The starting design is a 118-residue nanobody modelled against a bacteriophage protein from Morganellaceae, or possibly one domain of it. It rests on the target's strands and neighbouring loops, using CDR1, CDR3 and part of its framework.

Target sequence: MLVEITLSPIPNQTTSFTIGTDLIDLTLESRLGNIFATVQKNGEYLVCNRICRNLSYICRWLVFVDIEGNTDPQYTGLGSRYKLVWNDEI

Starting nanobody: EVQLLESGGGEVQPGGSLRLSCAASGFTVSNSWMHWYRQAPGKQREWVSTIFTSGSTSYAESVKGRFTISRDNAKNTLYLQMSSLRAEDTAVYYCARTYLSRVPRLVWGQGTLVTVKP

Structure prediction before any mutation:
Amino acid sequence: MLVEITLSPIPNQTTSFTIGTDLIDLTLESRLGNIFATVQKNGEYLVCNRICRNLSYICRWLVFVDIEGNTDPQYTGLGSRYKLVWNDEI
Amino acid sequence: EVQLLESGGGEVQPGGSLRLSCAASGFTVSNSWMHWYRQAPGKQREWVSTIFTSGSTSYAESVKGRFTISRDNAKNTLYLQMSSLRAEDTAVYYCARTYLSRVPRLVWGQGTLVTVKP
């Protein structure tokens, strides 16, 4: 199942979403032109301050995709150019 | 081997229409994110449109309302219906695939030239 995660084009955000019965909490922080992700599943940390790269999975299931090119995510393009997906089909 | 073969390019007058096709082999188009990109002479390749596995679509602002991406899963073919064409739409158009496996990758076709005469 591929699920697109809705994001806003802002430097720092926290959002929550559900996958099956699991609650996922995602924090994205922009620092020096890079985005860092912290992911919790049901309150337990899966990754802390993981740098986000194009086409590189963050916590086994989450991945950013630059649909306009081959660059790493920038906050100004979150939700449009840079799509974040949960992929549990792998 | 994965292959993407574009066709349907040609010359067209401003305001005209063309339909581009991309025949896919080695994978099923409905199982991948499929894209159209274009590259005008001397410019960087730019994104045009995407159809997601869900069937949802997204478009670059410059083509919204004029271009429609679609697919025919029985023919394993991606389409781009272009209408109200303008001189700035002149470019080589590329079909592309994003495959979200354990090692995600982007695969490109050879391109098809669209020329909008001034």
């Amino acid at each position: 199942m591929l699920v697109e995660i809705t994001l806003s084009p802002i430097p720092n955000q926290t959002t929550s979403f559900t996958i099956g019965t699991d609650l996922i909490d995602l924090t994205l922080e922009s620092r020096l032109g890079n985005i860092f992700a912290t992911v919790q599943k049901n309150g337990e940390y899966l990754v802390c301050n993981r740098i986000c790269r194009n086409l590189s999975y963050i916590c086994r299931w989450l991945v950013f995709v630059d649909i306009e090119g081959n660059t790493d995510p920038q906050y100004t393009g979150l939700g449009s150019r840079y799509k974040l997906v949960w992929n549990d089909e792998i | 081997e994965v292959q993407l073969l574009e066709s349907g390019g040609g010359e067209v007058q401003p305001g005209g229409s063309l339909r581009l096709s991309c025949a896919a082999s080695g994978f099923t188009v409905s199982n991948s994110w499929m894209h159209w990109y274009r590259q005008a002479p001397g410019k960087q390749r730019e994104w045009v449109s995407t159809i997601f596995t869900s069937g949802s679509t997204s478009y670059a602002e410059s083509v919204k309302g004029r271009f429609t991406i679609s697919r025919d899963n029985a023919k394993n073919t991606l389409y781009l219906q272009m209408s109200s064409l303008r001189a700035e739409d002149t470019a080589v158009y590329y079909c592309a695939r994003t495959y979200l496996s354990r090692v995600p990758r982007l695969v490109w076709g050879q391109g098809t030239l669209v020329t909008v005469k001034p």

All structures and outcomes here are computed, not measured. Numbering runs sequentially along each chain and follows no antibody scheme.

In CDR1, Trp33 lies against target Val65, Ile67, Lys83 and Val85. Framework Tyr37 hydrogen-bonds to the backbone of target Ile67, while Trp47 covers target Ile67 and Glu68. In CDR3, Thr98 meets target Val65, Leu100 meets target Leu2, and Pro104 sits on target Leu55 and Tyr57. The backbones of Leu100 and Ser101 bond to target Asn87 and Tyr57, respectively.

What does Trp33→Tyr + Ser101→Gly do, changing the ring over target Val65, Ile67, Lys83 and Val85 and the residue bonded to target Tyr57?

Prediction: The pair scores far above the start and becomes the working design. Tyr33 loses target Val65 but reaches Leu2 and hydrogen-bonds to Glu4, while Gly101 keeps the backbone bond. Trp47 and Leu100 gain bonds to target Ile67 and Tyr57, respectively. Tyrosine plausibly suits a greasy patch with an acidic edge, though this step cannot separate the substitutions.

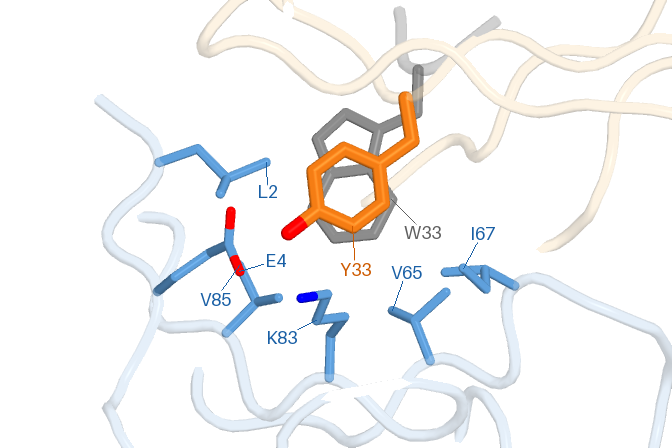
Trp33→Tyr near target Leu2, Glu4 and Ile67, with the old side chain gray, the new one orange and target residues blue. In every panel, a dashed line is a polar contact in that particular model; only those that persist from model to model count as bonds in the text.

How does Pro104→Glu fare where proline rests on target Leu55 and Tyr57?

Prediction: It scores far below the working design, and no reliable pose emerges. A flexible, charged residue probably sacrifices both nonpolar contact and proline's restraint on the loop.

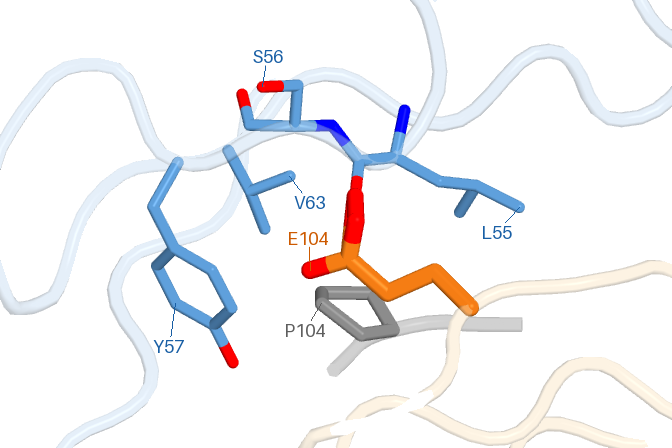
Pro104→Glu beside target Leu55 and Tyr57.

What about Pro104→Tyr + Leu106→Ile, replacing that proline and a CDR3 leucine that grazes target Leu55?

Prediction: This also lands far below the working design. The nanobody cannot be placed with confidence, so no contacts explain the result.

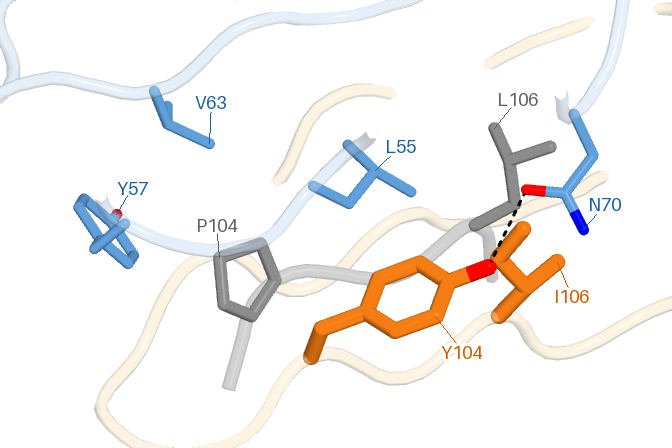
Pro104→Tyr + Leu106→Ile with target Leu55, Tyr57 and Asn70.

What follows from Thr98→Tyr, enlarging the small CDR3 residue against target Val65?

Prediction: The variant scores far below the working design. Tyr98 keeps target Val65, adds Leu55 and Asp66, and bonds to the target backbone at Asp66 and Gly69. These gains do not explain the drop, although the ring may be hard to accommodate.

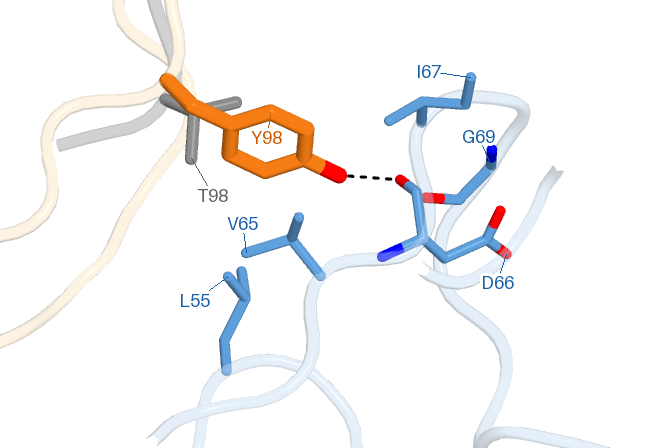
Thr98→Tyr among target Leu55, Val65, Asp66 and Gly69.

Thr53 in CDR2 brushes target Leu2, while Arg102 and Arg105 in CDR3 brush target Tyr57 and Leu55, respectively. What does Thr53→Leu + Arg102→Phe + Arg105→Tyr bring?

Prediction: Together they score far below the working design. Leu53 settles against target Leu2, but both new rings remain marginal. Trading charges for largely unburied aromatic surface may be costly, though no substitution is isolated.

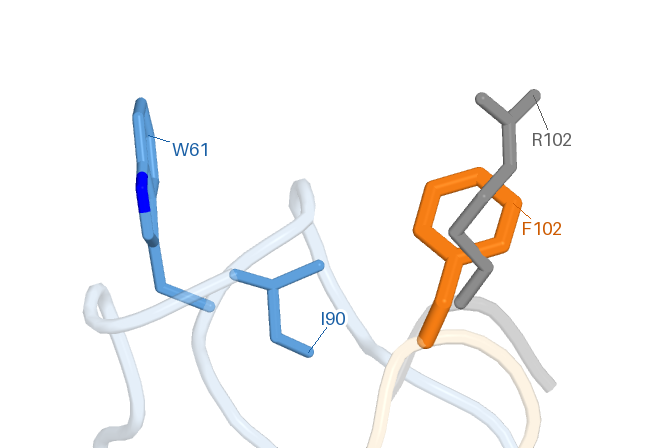
Arg102→Phe near target Trp61 and Ile90.

His35 in CDR1 leans on target Ile67. How does His35→Trp + Arg105→Val compare, with the arginine skimming target Leu55 also replaced?

Prediction: It scores below the working design. Trp35 contacts target Glu68 and Gly69 instead, and Val105 stays peripheral. Despite some gains elsewhere, Tyr33 loses its bond to target Glu4 and its contact with Lys83, and Thr98 shifts from target Val65 to Leu55. The larger ring may displace its neighbours.

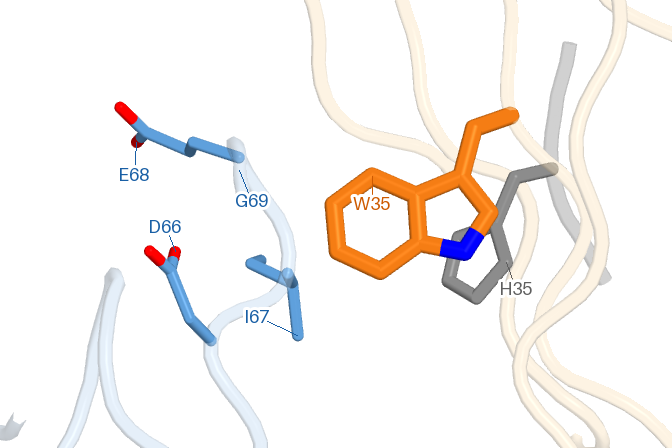
His35→Trp beside target Ile67, Glu68 and Gly69.

What happens with Gly101→Phe, where the glycine backbone bonds to target Tyr57?

Prediction: The result falls far below the working design. Phe101 reaches target Glu89 and Ile90, but the backbone bond disappears, suggesting that housing the ring pulls the loop out of position.

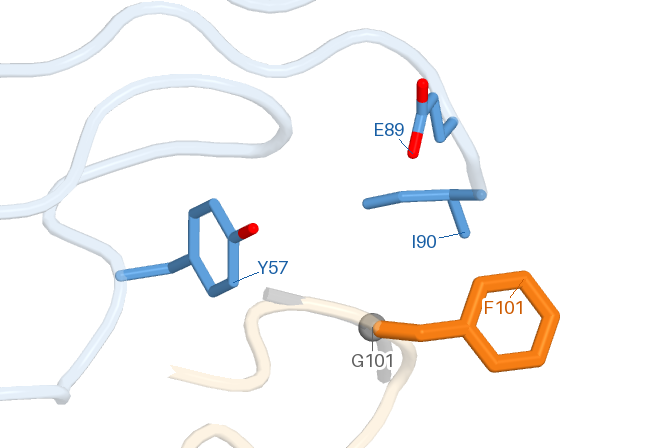
Gly101→Phe with target Tyr57, Glu89 and Ile90.

Asn31 in CDR1 grazes target Leu2. In CDR2, Phe52 lies on target Ile67 and Lys83, and Ser58 just reaches that isoleucine. Where does Asn31→Phe + Phe52→Tyr + Ser58→Thr rank?

Prediction: It scores above the working design, and all three substitutions carry forward. Phe31 finds no lasting partner, Tyr52 keeps the old contacts, and Thr58 stays marginal. Thr50 now touches target Ile67 and bonds to its backbone, while Tyr33 trades target Lys83 for Val65, so the benefit may be indirect.

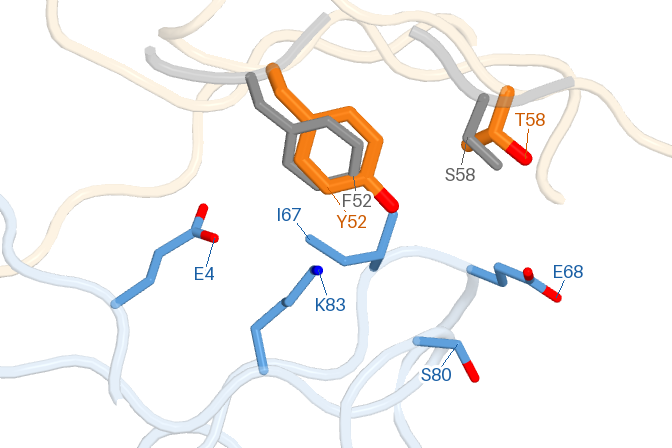
Phe52→Tyr + Ser58→Thr near target Ile67, Glu68 and Lys83.

Does Phe31→Asn matter, reversing the substitution at a position without a steady target partner?

Prediction: It scores about level with the working design, which retains Phe31. Asn31 makes no lasting contact either, so the preceding gain probably comes from position 52, position 58 or both.

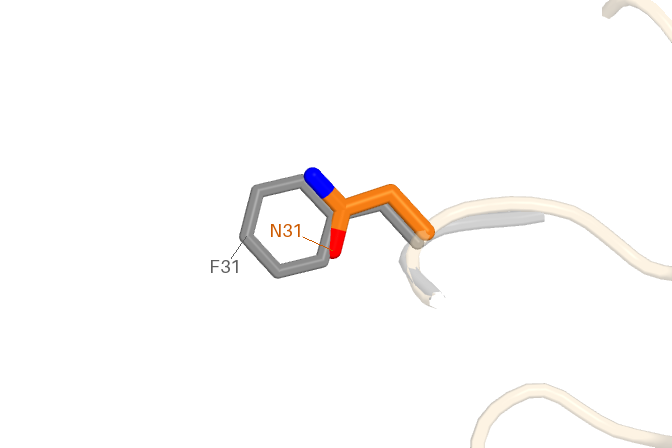
Phe31→Asn, with no target residue close enough to draw.

What of Tyr52→Phe + Gly101→Ser + Pro104→Val, altering the ring on target Ile67 and Lys83, the glycine bonded to target Tyr57, and the proline on target Leu55 and Tyr57?

Prediction: The combination scores far below the working design and has no dependable pose. Phe52 and Ser101 both appear in the starting complex, making Val104 the likeliest cause, though it is not tested alone.

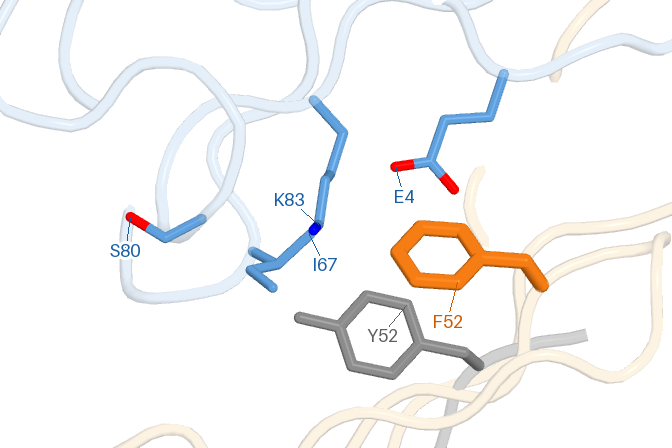
Tyr52→Phe beside target Ile67 and Lys83.

Thr58 skims target Ile67 and Glu68. Leu100 touches target Leu2, Val65 and Asn87, with backbone bonds to Tyr57 and Asn87, and Pro104 covers target Leu55 and Tyr57. How does Thr58→Ser + Leu100→Phe + Pro104→Ala fare?

Prediction: It comes out far below the working design. Phe100 adds target Val63 and Val85, Ala104 keeps proline's partners, and Ser58 remains marginal. Tyr33 and Thr50 lose target Ile67, while His35, Tyr37 and Trp47 gain contacts with it. This rearrangement or a looser CDR3 could be responsible.

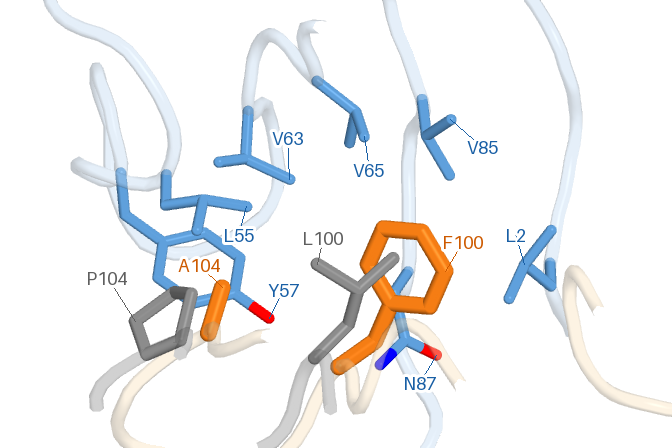
Leu100→Phe + Pro104→Ala with target Leu2, Leu55, Tyr57 and Val63.

Tyr33 touches target Leu2, Val65, Ile67 and Val85 and bonds to Glu4. What does Tyr33→Trp do alone?

Prediction: Tryptophan scores far below the working design. It contacts target Leu2, Lys83 and Val85 without the Glu4 bond, and both Thr50 and Tyr52 lose target Ile67. Tyrosine's hydroxyl and smaller ring therefore seem to matter.

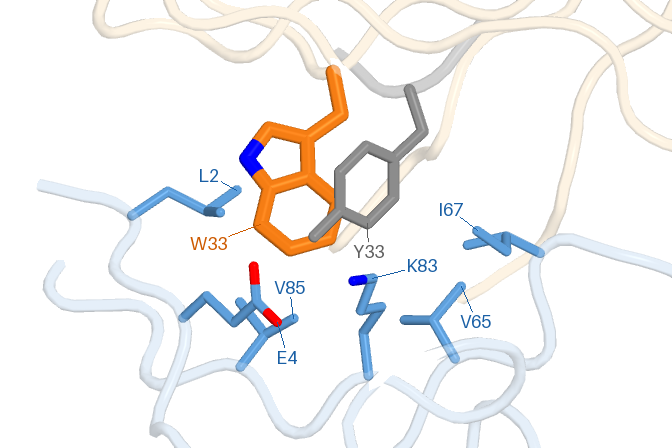
Tyr33→Trp among target Leu2, Glu4, Ile67 and Val85.

Would a positive charge, Pro104→Arg, change matters at the contact with target Leu55 and Tyr57?

Prediction: Arginine scores far below the working design, with no trustworthy pose. Since both charges fare poorly, losing proline's compact, rigid ring is the likelier explanation.

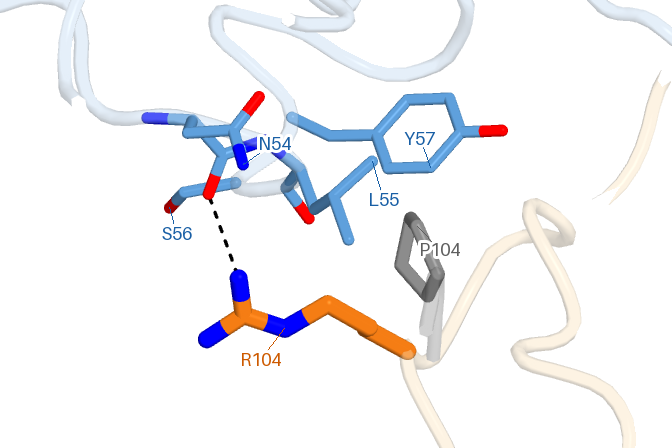
Pro104→Arg near target Leu55 and Tyr57.

What comes of Tyr33→Arg + Gly101→Ala, replacing the residues bonded to target Glu4 and Tyr57, respectively?

Prediction: The pair scores far below the working design, and its placement is uncertain. Arginine could in principle pair with glutamate but may suit the surrounding nonpolar surface poorly. Alanine's share is unknown.

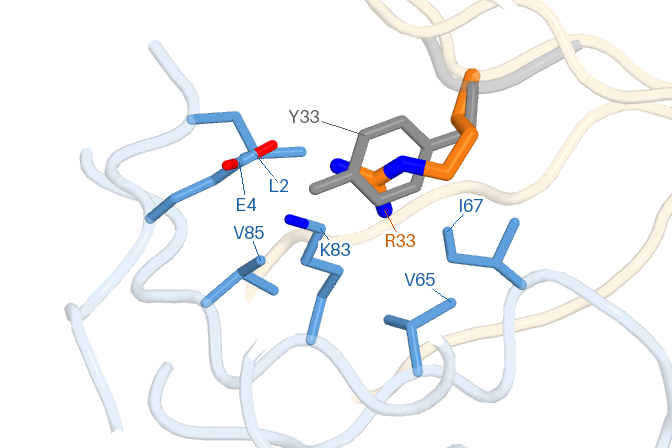
Tyr33→Arg laid onto the earlier design's pose, with target Glu4, Val65 and Ile67.

How does Tyr52→Leu compare, removing the ring against target Ile67 and Lys83?

Prediction: Leucine scores above the working design and is kept. It touches only target Ile67, against which Thr50 no longer packs. Tyr33 gains packing with target Glu4 and Lys83, and Leu100 with target Val63. A smaller neighbour may let Tyr33 seat more fully.

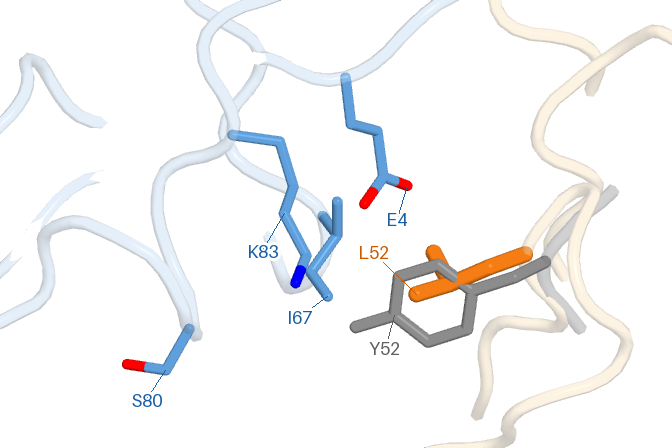
Tyr52→Leu beside target Glu4, Ile67 and Lys83.

Tyr33 now spans target Leu2, Glu4, Val65, Ile67, Lys83 and Val85. Leu100 meets target Leu2, Val63 and Val85, with a backbone bond to Tyr57. What does Tyr33→Met + Leu100→Ile give?

Prediction: This scores below the working design. Met33 loses target Glu4 and Val85, while Ile100 also leaves target Val85 and switches its backbone bond to Asn87. Either substitution could account for the decline.

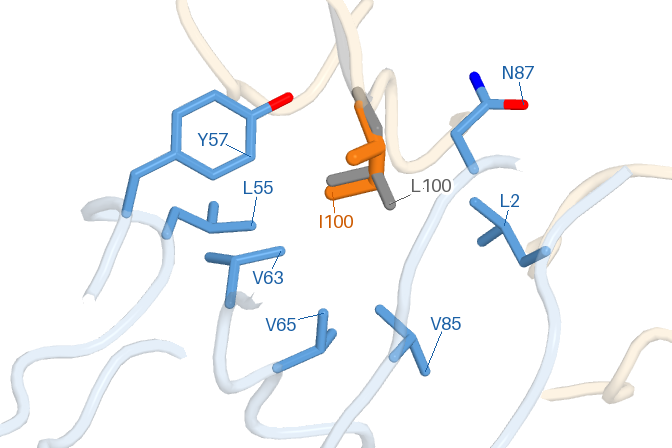
Leu100→Ile with target Leu2, Tyr57, Val63 and Asn87.

The best design overall carries Asn31→Phe + Trp33→Tyr + Phe52→Leu + Ser58→Thr + Ser101→Gly. It scores far above the start, with a confidently predicted interface.

Final sequence: EVQLLESGGGEVQPGGSLRLSCAASGFTVSFSYMHWYRQAPGKQREWVSTILTSGSTTYAESVKGRFTISRDNAKNTLYLQMSSLRAEDTAVYYCARTYLGRVPRLVWGQGTLVTVKP

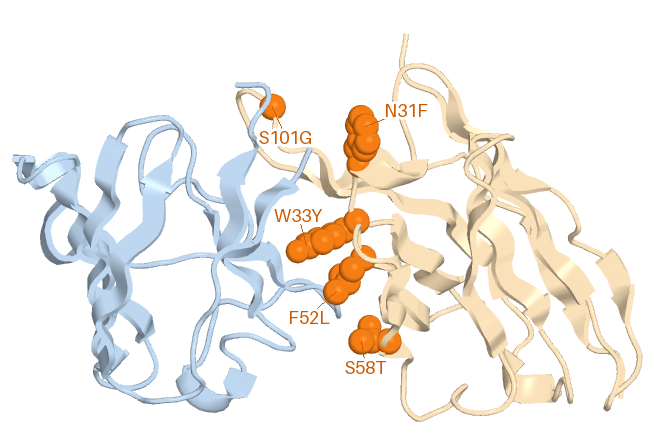
The whole final complex, with the target pale blue, the binder pale orange and side chains that differ from the start as orange spheres.

The predictions favor a binder that covers the target's nonpolar patch with closely fitting side chains. They prefer tyrosine at 33, spanning target Leu2, Val65, Ile67 and Val85 while bonding to Glu4. Leucine suits position 52, against target Ile67, whose backbone is held by the binder's Trp47 and Thr50. In CDR3 they favor a small Thr98, Leu100 and Gly101 with backbone bonds to target Tyr57, and Pro104 on target Leu55 and Tyr57. Position 31 appears tolerant, although Phe31 touches target Met1 in the final model.

They disfavor tryptophan at 33, large rings at 98 or 101, and every variant tried that replaces Pro104. Extra contacts alone do not ensure better predicted binding.